# Minibinder variants against UPF0225 protein KDE31_22795

Target, the bacterial UPF0225 protein KDE31_22795: MSEATQCPCGSGMPYALCCEPYLAGAALPSHPEELMRSRYTAFCRQDVAYLIATHHPAQRQPDDDRELRVAMRDTEWLSLRLLAAPPARGKQGTVEFVAFYRNQGTVGQLHERSTFIREDGRWYYREGLRLPPVAMGRNDPCWCGSGRKLKQCHGQ

Starting binder: QNSSLPSWANFRWDILETRFKHMIKNAKSKLTKRELTREFKRKHKALRKKLRAYKARRDAQKRQ

Computed backbone of the complex, before any changes:
């Protein structure tokens, strides 16, 4: 995704000007939201190395590579919706998001409140609390990422 | 299973639950629904056991 295509994270910017510098190692995210968006983009691109490298070292396990690849198998990421991304407080931050996906024909949503920690000049994803699916209103943007309201797209 | 876990765990949970709820809802017979429910419970238990082991290893590392 090094062309002028829009970044999967939904920022509205081209990939090359948004998440690509982070995935390529040319720059570091400056706050938790940027890290969260780059990790979502890494899931879309199946960049397991980036996901492990940005996960806090104390939380890593030997089987993470395998588990990440299993989790990503047969999954298409559709869109990302940030629900809350308050400014970091010192070396700690949170981001609450919903990531919509299709797995083997079924659309689902991963609703998570993630915690982040800054160490040695870098932000790391620490851990996430899985939350119940959010209710989608008819006037909300559709989960497919088109930008249309749900009632005018995939909603009944 | 509401404890904080690595990001792959939350996704694995969500896929497992979403897939089986969909398959069970669309199953055409009570026998098929019972079989799918049994398989879901088995996979749910296996994933829970895996994540308990993960948490135990993480907690042991923190004591170091």
């Amino acid at each position: 995704m090094s062309e002028a295509t829009q970044c999967p994270c939904g920022s509205g910017m081209p990939y090359a000007l948004c998440c690509e510098p982070y995935l390529a190692g040319a720059a570091l995210p400056s706050h938790p939201e940027e890290l969260m968006r780059s990790r979502y983009t890494a899931f879309c691109r199946q960049d397991v190395a980036y996901l492990i490298a940005t996960h806090h070292p104390a939380q890593r396990q030997p089987d993470d590579d395998r588990e990440l690849r299993v989790a990503m198998r047969d999954t298409e990421w559709l869109s990302l919706r940030l629900l809350a991304a308050p400014p970091a407080r010192g070396k700690q931050g949170t981001v609450e998001f919903v990531a919509f996906y299709r797995n083997q024909g079924t659309v689902g949503q991963l609703h998570e409140r993630s915690t982040f920690i800054r160490e040695d000049g870098r932000w790391y994803y620490r851990e996430g609390l899985r939350l119940p699916p959010v209710a989608m209103g008819r006037n909300d943007p559709c989960w497919c990422g088109s930008g249309r309201k749900l009632k005018q797209c995939h909603g009944q | 299973q509401n404890s904080s876990l690595p990001s792959w765990a939350n996704f694995r949970w969500d896929i497992l639950e979403t897939r089986f709820k969909h398959m069970i809802k669309n199953a055409k017979s009570k026998l098929t629904k019972r079989e799918l429910t049994r398989e879901f419970k088995r996979k749910h238990k296996a994933l829970r056991k895996k994540l308990r082991a993960y948490k135990a290893r993480r907690d042991a590392q923190k004591r170091q």

All structures and binding effects here are computed rather than measured.

## p.Ser3Met/p.Arg58Ser

Does p.Ser3Met/p.Arg58Ser in the binder favour or disfavour binding? It is predicted to favour binding greatly, and this variant becomes the current lead.

Binder Met3 brushes target Gly128 and Leu129, where serine had no stable contact, while position 58 remains peripheral. Binder Leu5 gains a backbone hydrogen bond to target Tyr125, and binder Pro6 and Ser7 settle against target His55 and Phe43. Better seating of this segment may explain the gain, though neither replacement is isolated.

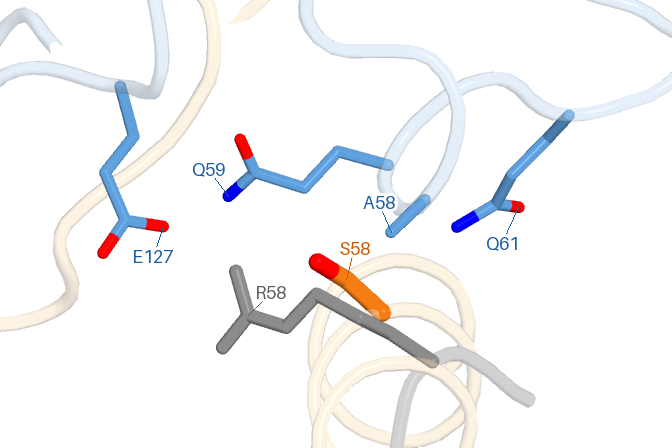
p.Arg58Ser (old side chain gray, new orange) with target Ala58, Gln59 and Gln61 (blue). The close-ups each come from a single predicted structure, whose polar contacts are dashed; some don't hold up in repeat predictions, and the text doesn't count them.

## p.Ser4Glu/p.Asn10Val/p.Thr18Val

What happens to binding with p.Ser4Glu/p.Asn10Val/p.Thr18Val? Predicted binding decreases sharply.

In the binder's first helix, Asn10 hydrogen-bonds to target Glu112 and the Gly128 backbone; valine's side chain can do neither. Binder Glu4 also brings negative charge beside target Glu127. Both changes plausibly hurt, while position 18 keeps its faint contacts.

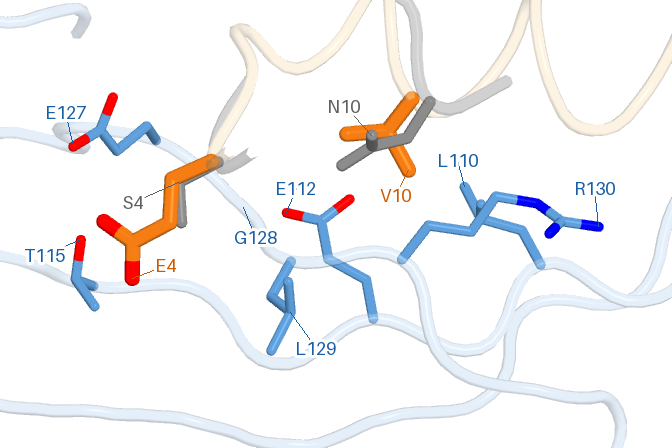
p.Ser4Glu/p.Asn10Val with target Glu112, Glu127 and Gly128.

## p.Arg19Lys/p.Arg57Pro

Does the p.Arg19Lys/p.Arg57Pro variant hold the target as well as the current lead? No, its modelled hold is much weaker.

Binder Lys19 gains a hydrogen bond to target Gln104, but binder position 57 loses one to target Gln61. Proline lacks a backbone amide hydrogen and may also distort the second helix.

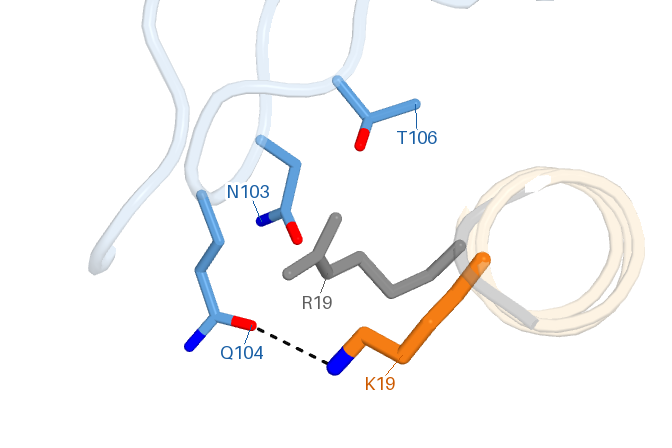
p.Arg19Lys with target Asn103, Gln104 and Thr106.

## p.Asn10Tyr/p.Thr18Asn

Is binding favoured or disfavoured by p.Asn10Tyr/p.Thr18Asn? It is strongly disfavoured in the prediction.

Binder Tyr10 reaches the target backbone at Gly128 and Arg130 but gives up the hydrogen bond to target Glu112. Binder Leu5 also loses its bond to target Tyr125, suggesting that the bulky ring displaces its neighbours. Binder Asn18 merely grazes the target.

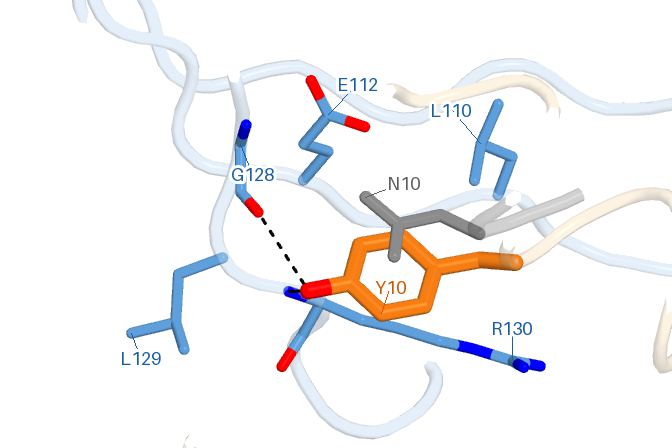
p.Asn10Tyr with target Glu112, Gly128 and Arg130.

## p.Asn2Phe/p.Ser7Ile/p.Thr18Phe

How does binding respond to p.Asn2Phe/p.Ser7Ile/p.Thr18Phe? It is expected to fall steeply.

The hydroxyl of binder Ser7 hydrogen-bonds to target Glu112 and Tyr125. Isoleucine offers only nonpolar contact in its place, probably leaving those groups less well satisfied. Binder Phe18 rests against target Gly108 without rescuing the variant, and binder Phe2 stays marginal.

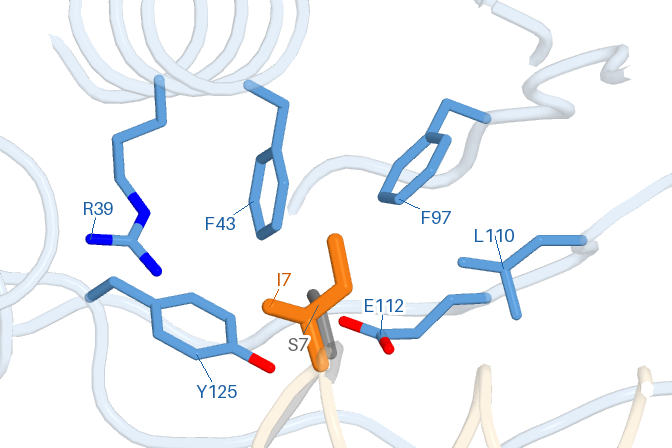
p.Ser7Ile with target Phe43, Glu112 and Tyr125.

## p.Ser4Asn/p.Asp14His/p.Tyr54Thr

Does the binder hold on as well with p.Ser4Asn/p.Asp14His/p.Tyr54Thr? No, it is predicted to hold far less well.

In the current lead, binder Asp14 forms a salt bridge with target Arg130 and a hydrogen bond with target Tyr101, while binder Tyr54 engages target Gln61 and Asp64. Disrupting these could be costly, but the variant cannot be placed reliably, so its contacts are unknown.

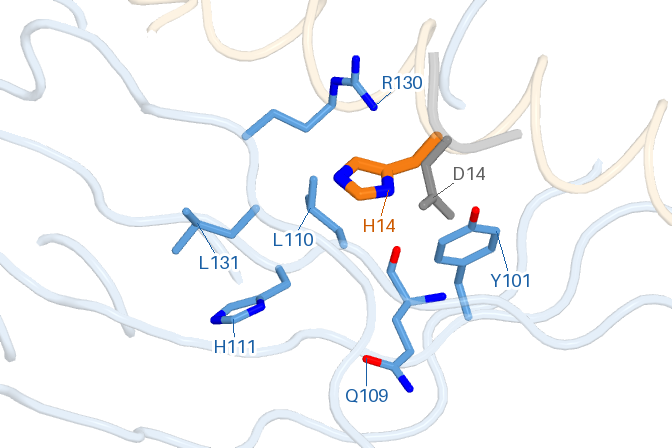
p.Asp14His with target Tyr101 and Arg130.

## p.Ser4Lys/p.Gln61Lys

Does p.Ser4Lys/p.Gln61Lys favour or disfavour binding? It is predicted to do neither, and the current lead stays.

Binder Lys4 extends its contact from target Glu127 to Gly128 and Leu129 without forming a salt bridge. Binder Lys61 hydrogen-bonds to the target backbone much as glutamine did, suggesting some tolerance at both positions.

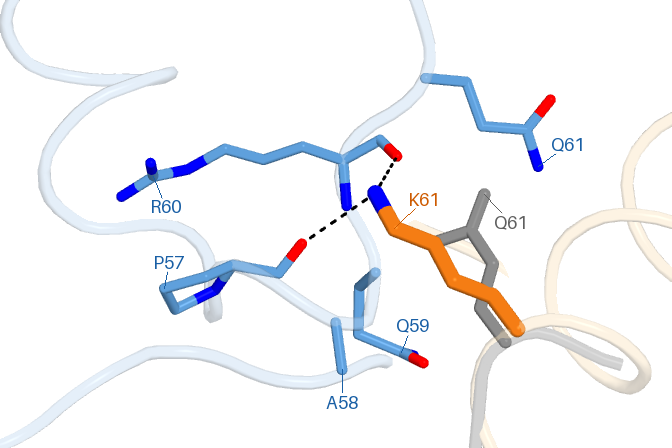
p.Gln61Lys with target Pro57, Ala58 and Arg60.

## p.Asn10Glu/p.Asp14Ser

What does introducing p.Asn10Glu/p.Asp14Ser do to binding? Computed binding drops heavily.

No dependable arrangement emerges, so any explanation is tentative. Binder Glu10 would put an acid beside target Glu112, formerly asparagine's partner, and binder Ser14 lacks the charge to pair with target Arg130.

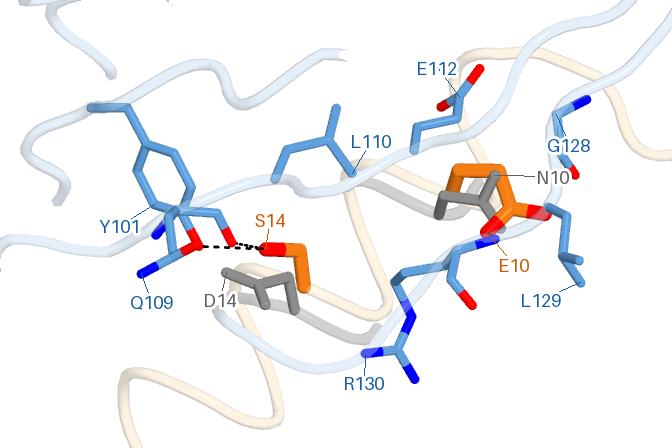
p.Asn10Glu/p.Asp14Ser with target Tyr101, Glu112 and Arg130.

## p.Phe11Glu/p.Asp14Ser

Does the p.Phe11Glu/p.Asp14Ser variant keep its grip? No, its predicted grip is far weaker.

Binder Phe11 normally nestles among target Ala71, Thr75, Trp77 and Tyr101. A carboxylate probably suits this largely nonpolar patch poorly, but the binder also loses Asp14, and the variant's placement is uncertain.

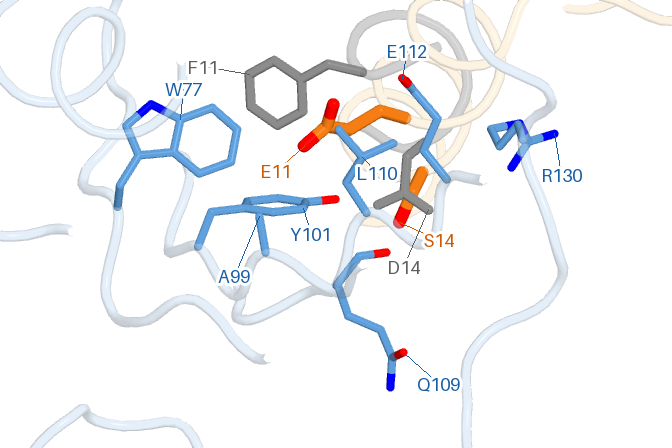
p.Phe11Glu/p.Asp14Ser laid onto the current lead's pose, with target Trp77, Tyr101 and Arg130.

## p.Ser4Gln/p.Tyr54Asp

Does p.Ser4Gln/p.Tyr54Asp help or hinder binding? It hinders modelled binding severely.

Binder Tyr54 lies against target Gln61 and hydrogen-bonds to target Asp64. Aspartate retains only the backbone bond to target Gln61 and brings negative charge near an acidic stretch. This seems the likelier cause, since binder Gln4 still contacts target Glu127.

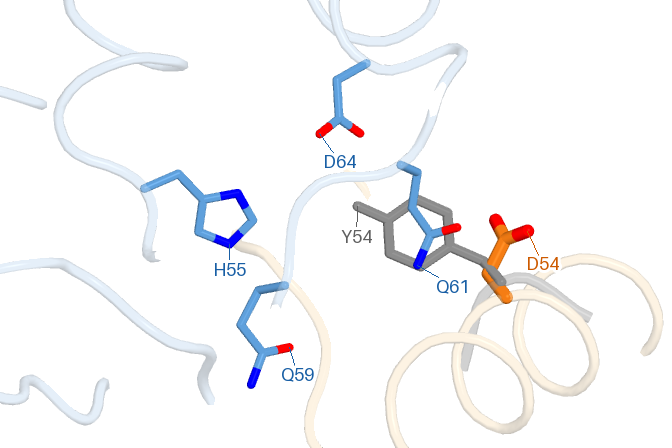
p.Tyr54Asp with target Gln61 and Asp64.

## p.Trp8Tyr/p.Tyr54Gln/p.Lys55Thr

What becomes of binding after p.Trp8Tyr/p.Tyr54Gln/p.Lys55Thr? A large decrease is predicted.

Binder Tyr8 keeps tryptophan's contacts with target Glu67 and Leu68 and adds a hydrogen bond to target Asp64. However, binder Gln54 only skims the surface, and Thr55 loses lysine's salt bridge to target Glu127. These second-helix losses may outweigh the addition.

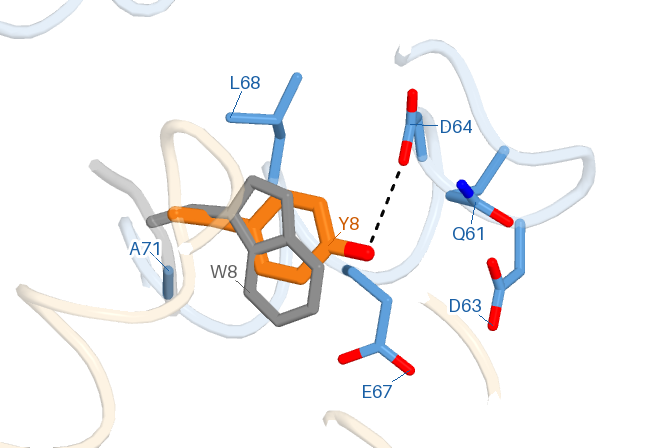
p.Trp8Tyr with target Asp64, Glu67 and Leu68.

## p.Asp14Tyr/p.Ser58Lys

Is the target held as firmly with p.Asp14Tyr/p.Ser58Lys? No, the expected hold is much poorer.

Binder Ser58 has little contact to lose, whereas Tyr14 removes the charge that pairs with target Arg130 and adds bulk. That fits the earlier replacements at position 14, although no trustworthy structure supports the inference.

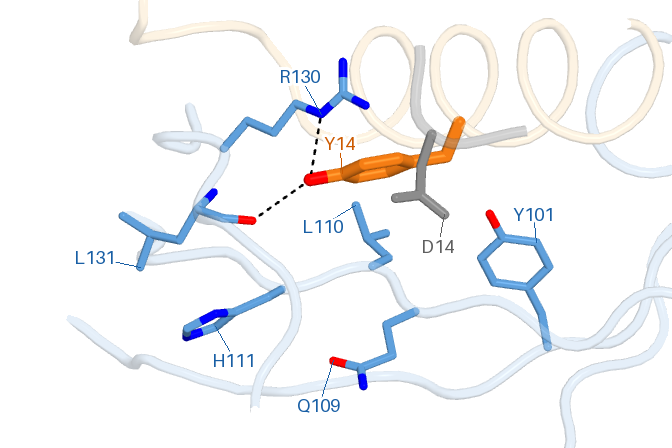
p.Asp14Tyr with target Tyr101, Leu110 and Arg130.

## p.Arg12Lys/p.Glu17Asn/p.Lys50Arg

Does p.Arg12Lys/p.Glu17Asn/p.Lys50Arg favour or disfavour binding? Neither: predicted binding is about the same, so the current lead remains.

Binder positions 12 and 50 stay positive and keep their salt bridges to target Glu67. Binder Asn17 gives up glutamate's bridge to target Arg130, which therefore appears dispensable in this combination.

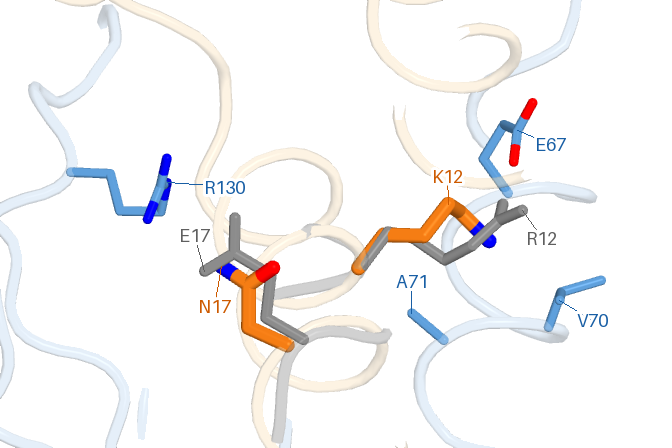
p.Arg12Lys/p.Glu17Asn with target Glu67, Ala71 and Arg130.

## p.Ser7Thr/p.Lys62Glu

What happens to binding with p.Ser7Thr/p.Lys62Glu? Predicted binding increases, and this variant becomes the current lead.

Binder Thr7, unlike isoleucine, preserves the hydroxyl's bonds to target Glu112 and Tyr125. Binder Lys62 paired with target Glu127 but sat near the positive target Arg126; Glu62 instead bridges to that arginine and hydrogen-bonds to target Gln59. Either replacement could contribute.

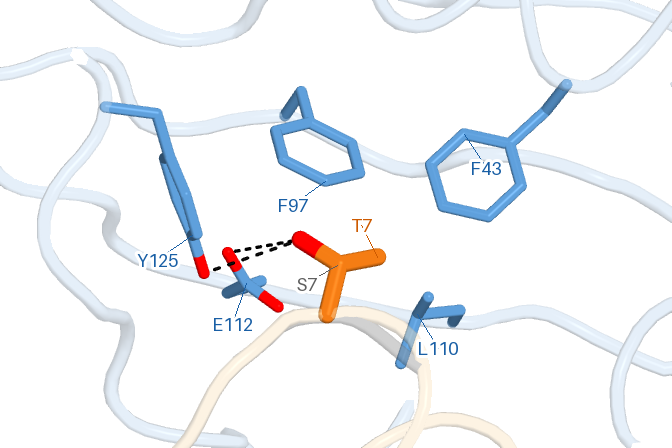
p.Ser7Thr with target Phe43, Glu112 and Tyr125.

## p.Trp13Leu/p.Ile15Ala/p.Ala56Arg

Does the p.Trp13Leu/p.Ile15Ala/p.Ala56Arg variant still hold on as well? Yes, it is predicted to hold even better, and it becomes the current lead.

Binder Ala15 keeps isoleucine's contact with target Asn103 and adds packing and a backbone hydrogen bond to target Tyr101, perhaps because a smaller side chain allows a closer approach. Binder Leu13 largely withdraws from target Arg130, and binder Arg56 makes no lasting contact, so contacts suggest no benefit from those two.

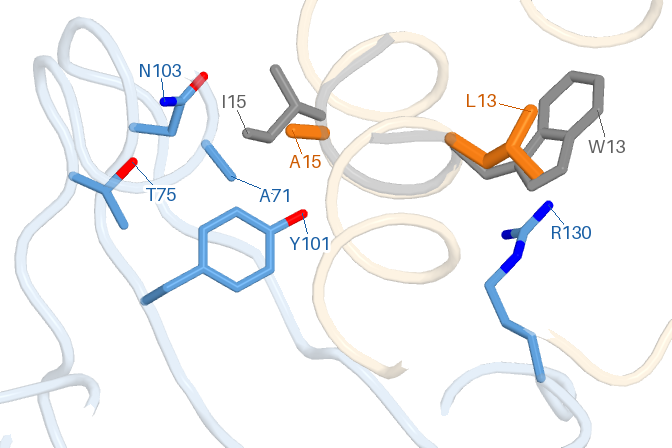
p.Trp13Leu/p.Ile15Ala with target Tyr101, Asn103 and Arg130.

## p.Ser4His/p.Phe20Tyr

Is binding favoured or disfavoured by p.Ser4His/p.Phe20Tyr? Computed binding is essentially unchanged, and neither replacement is kept.

Binder His4 adds target Gly128 and Leu129 to serine's contact with target Glu127, as lysine did, again without evident benefit. Neither aromatic residue at binder position 20 steadily engages the target.

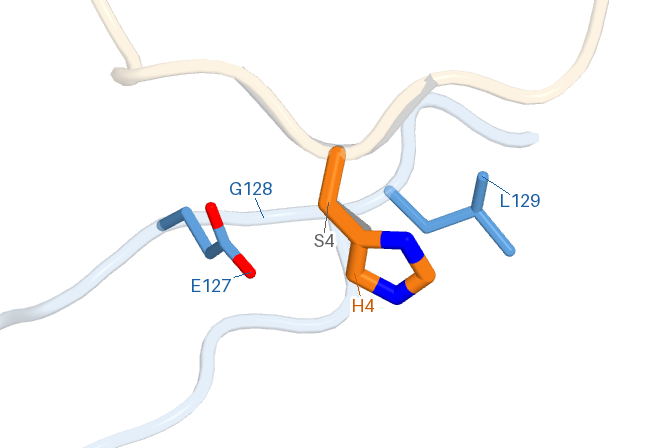
p.Ser4His with target Glu127, Gly128 and Leu129.

## The resulting design

The best design overall carries p.Ser3Met/p.Ser7Thr/p.Trp13Leu/p.Ile15Ala/p.Ala56Arg/p.Arg58Ser/p.Lys62Glu. It is predicted to bind far better than the starting binder, with a confidently modelled interface.

Its sequence: QNMSLPTWANFRLDALETRFKHMIKNAKSKLTKRELTREFKRKHKALRKKLRAYKRRSDAQERQ

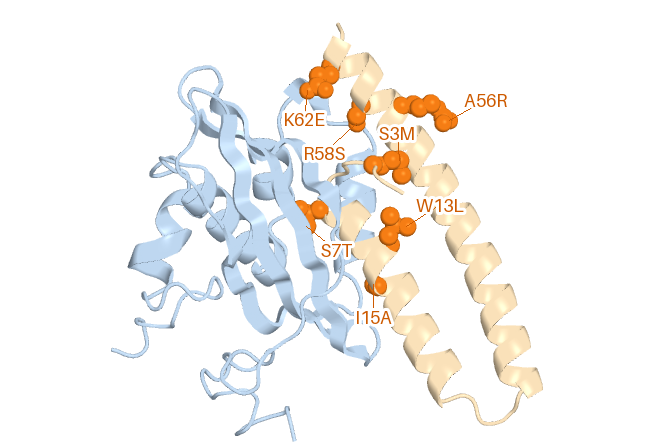
The whole complex, with the target pale blue, the binder pale orange and side chains that differ from the start as orange spheres.

## What this target wants from a binder

The predictions favour a first helix that combines precise polar contacts with aromatic packing, although individual roles are inferred from grouped replacements. Binder position 7 suits a small hydroxyl side chain for target Glu112 and Tyr125, and position 10 an asparagine for target Glu112 and Gly128. Binder Phe11 covers the patch around target Trp77, while binder Asp14 links target Tyr101 and Arg130, with a small residue fitting at position 15.

On the second helix, they favour binder Tyr54 against target Gln61 and Asp64, Lys55 facing target Glu127, Arg57 reaching target Gln61, and possibly an acid at 62 for target Arg126. Either lysine or arginine appears to serve at binder positions 12 and 50, beside target Glu67.

They disfavour variants that put nonpolar side chains at binder positions 7 or 10, bulk or negative charge at 10, an acid at 11 or proline in the second helix, as well as those that give up binder Asp14 or Tyr54.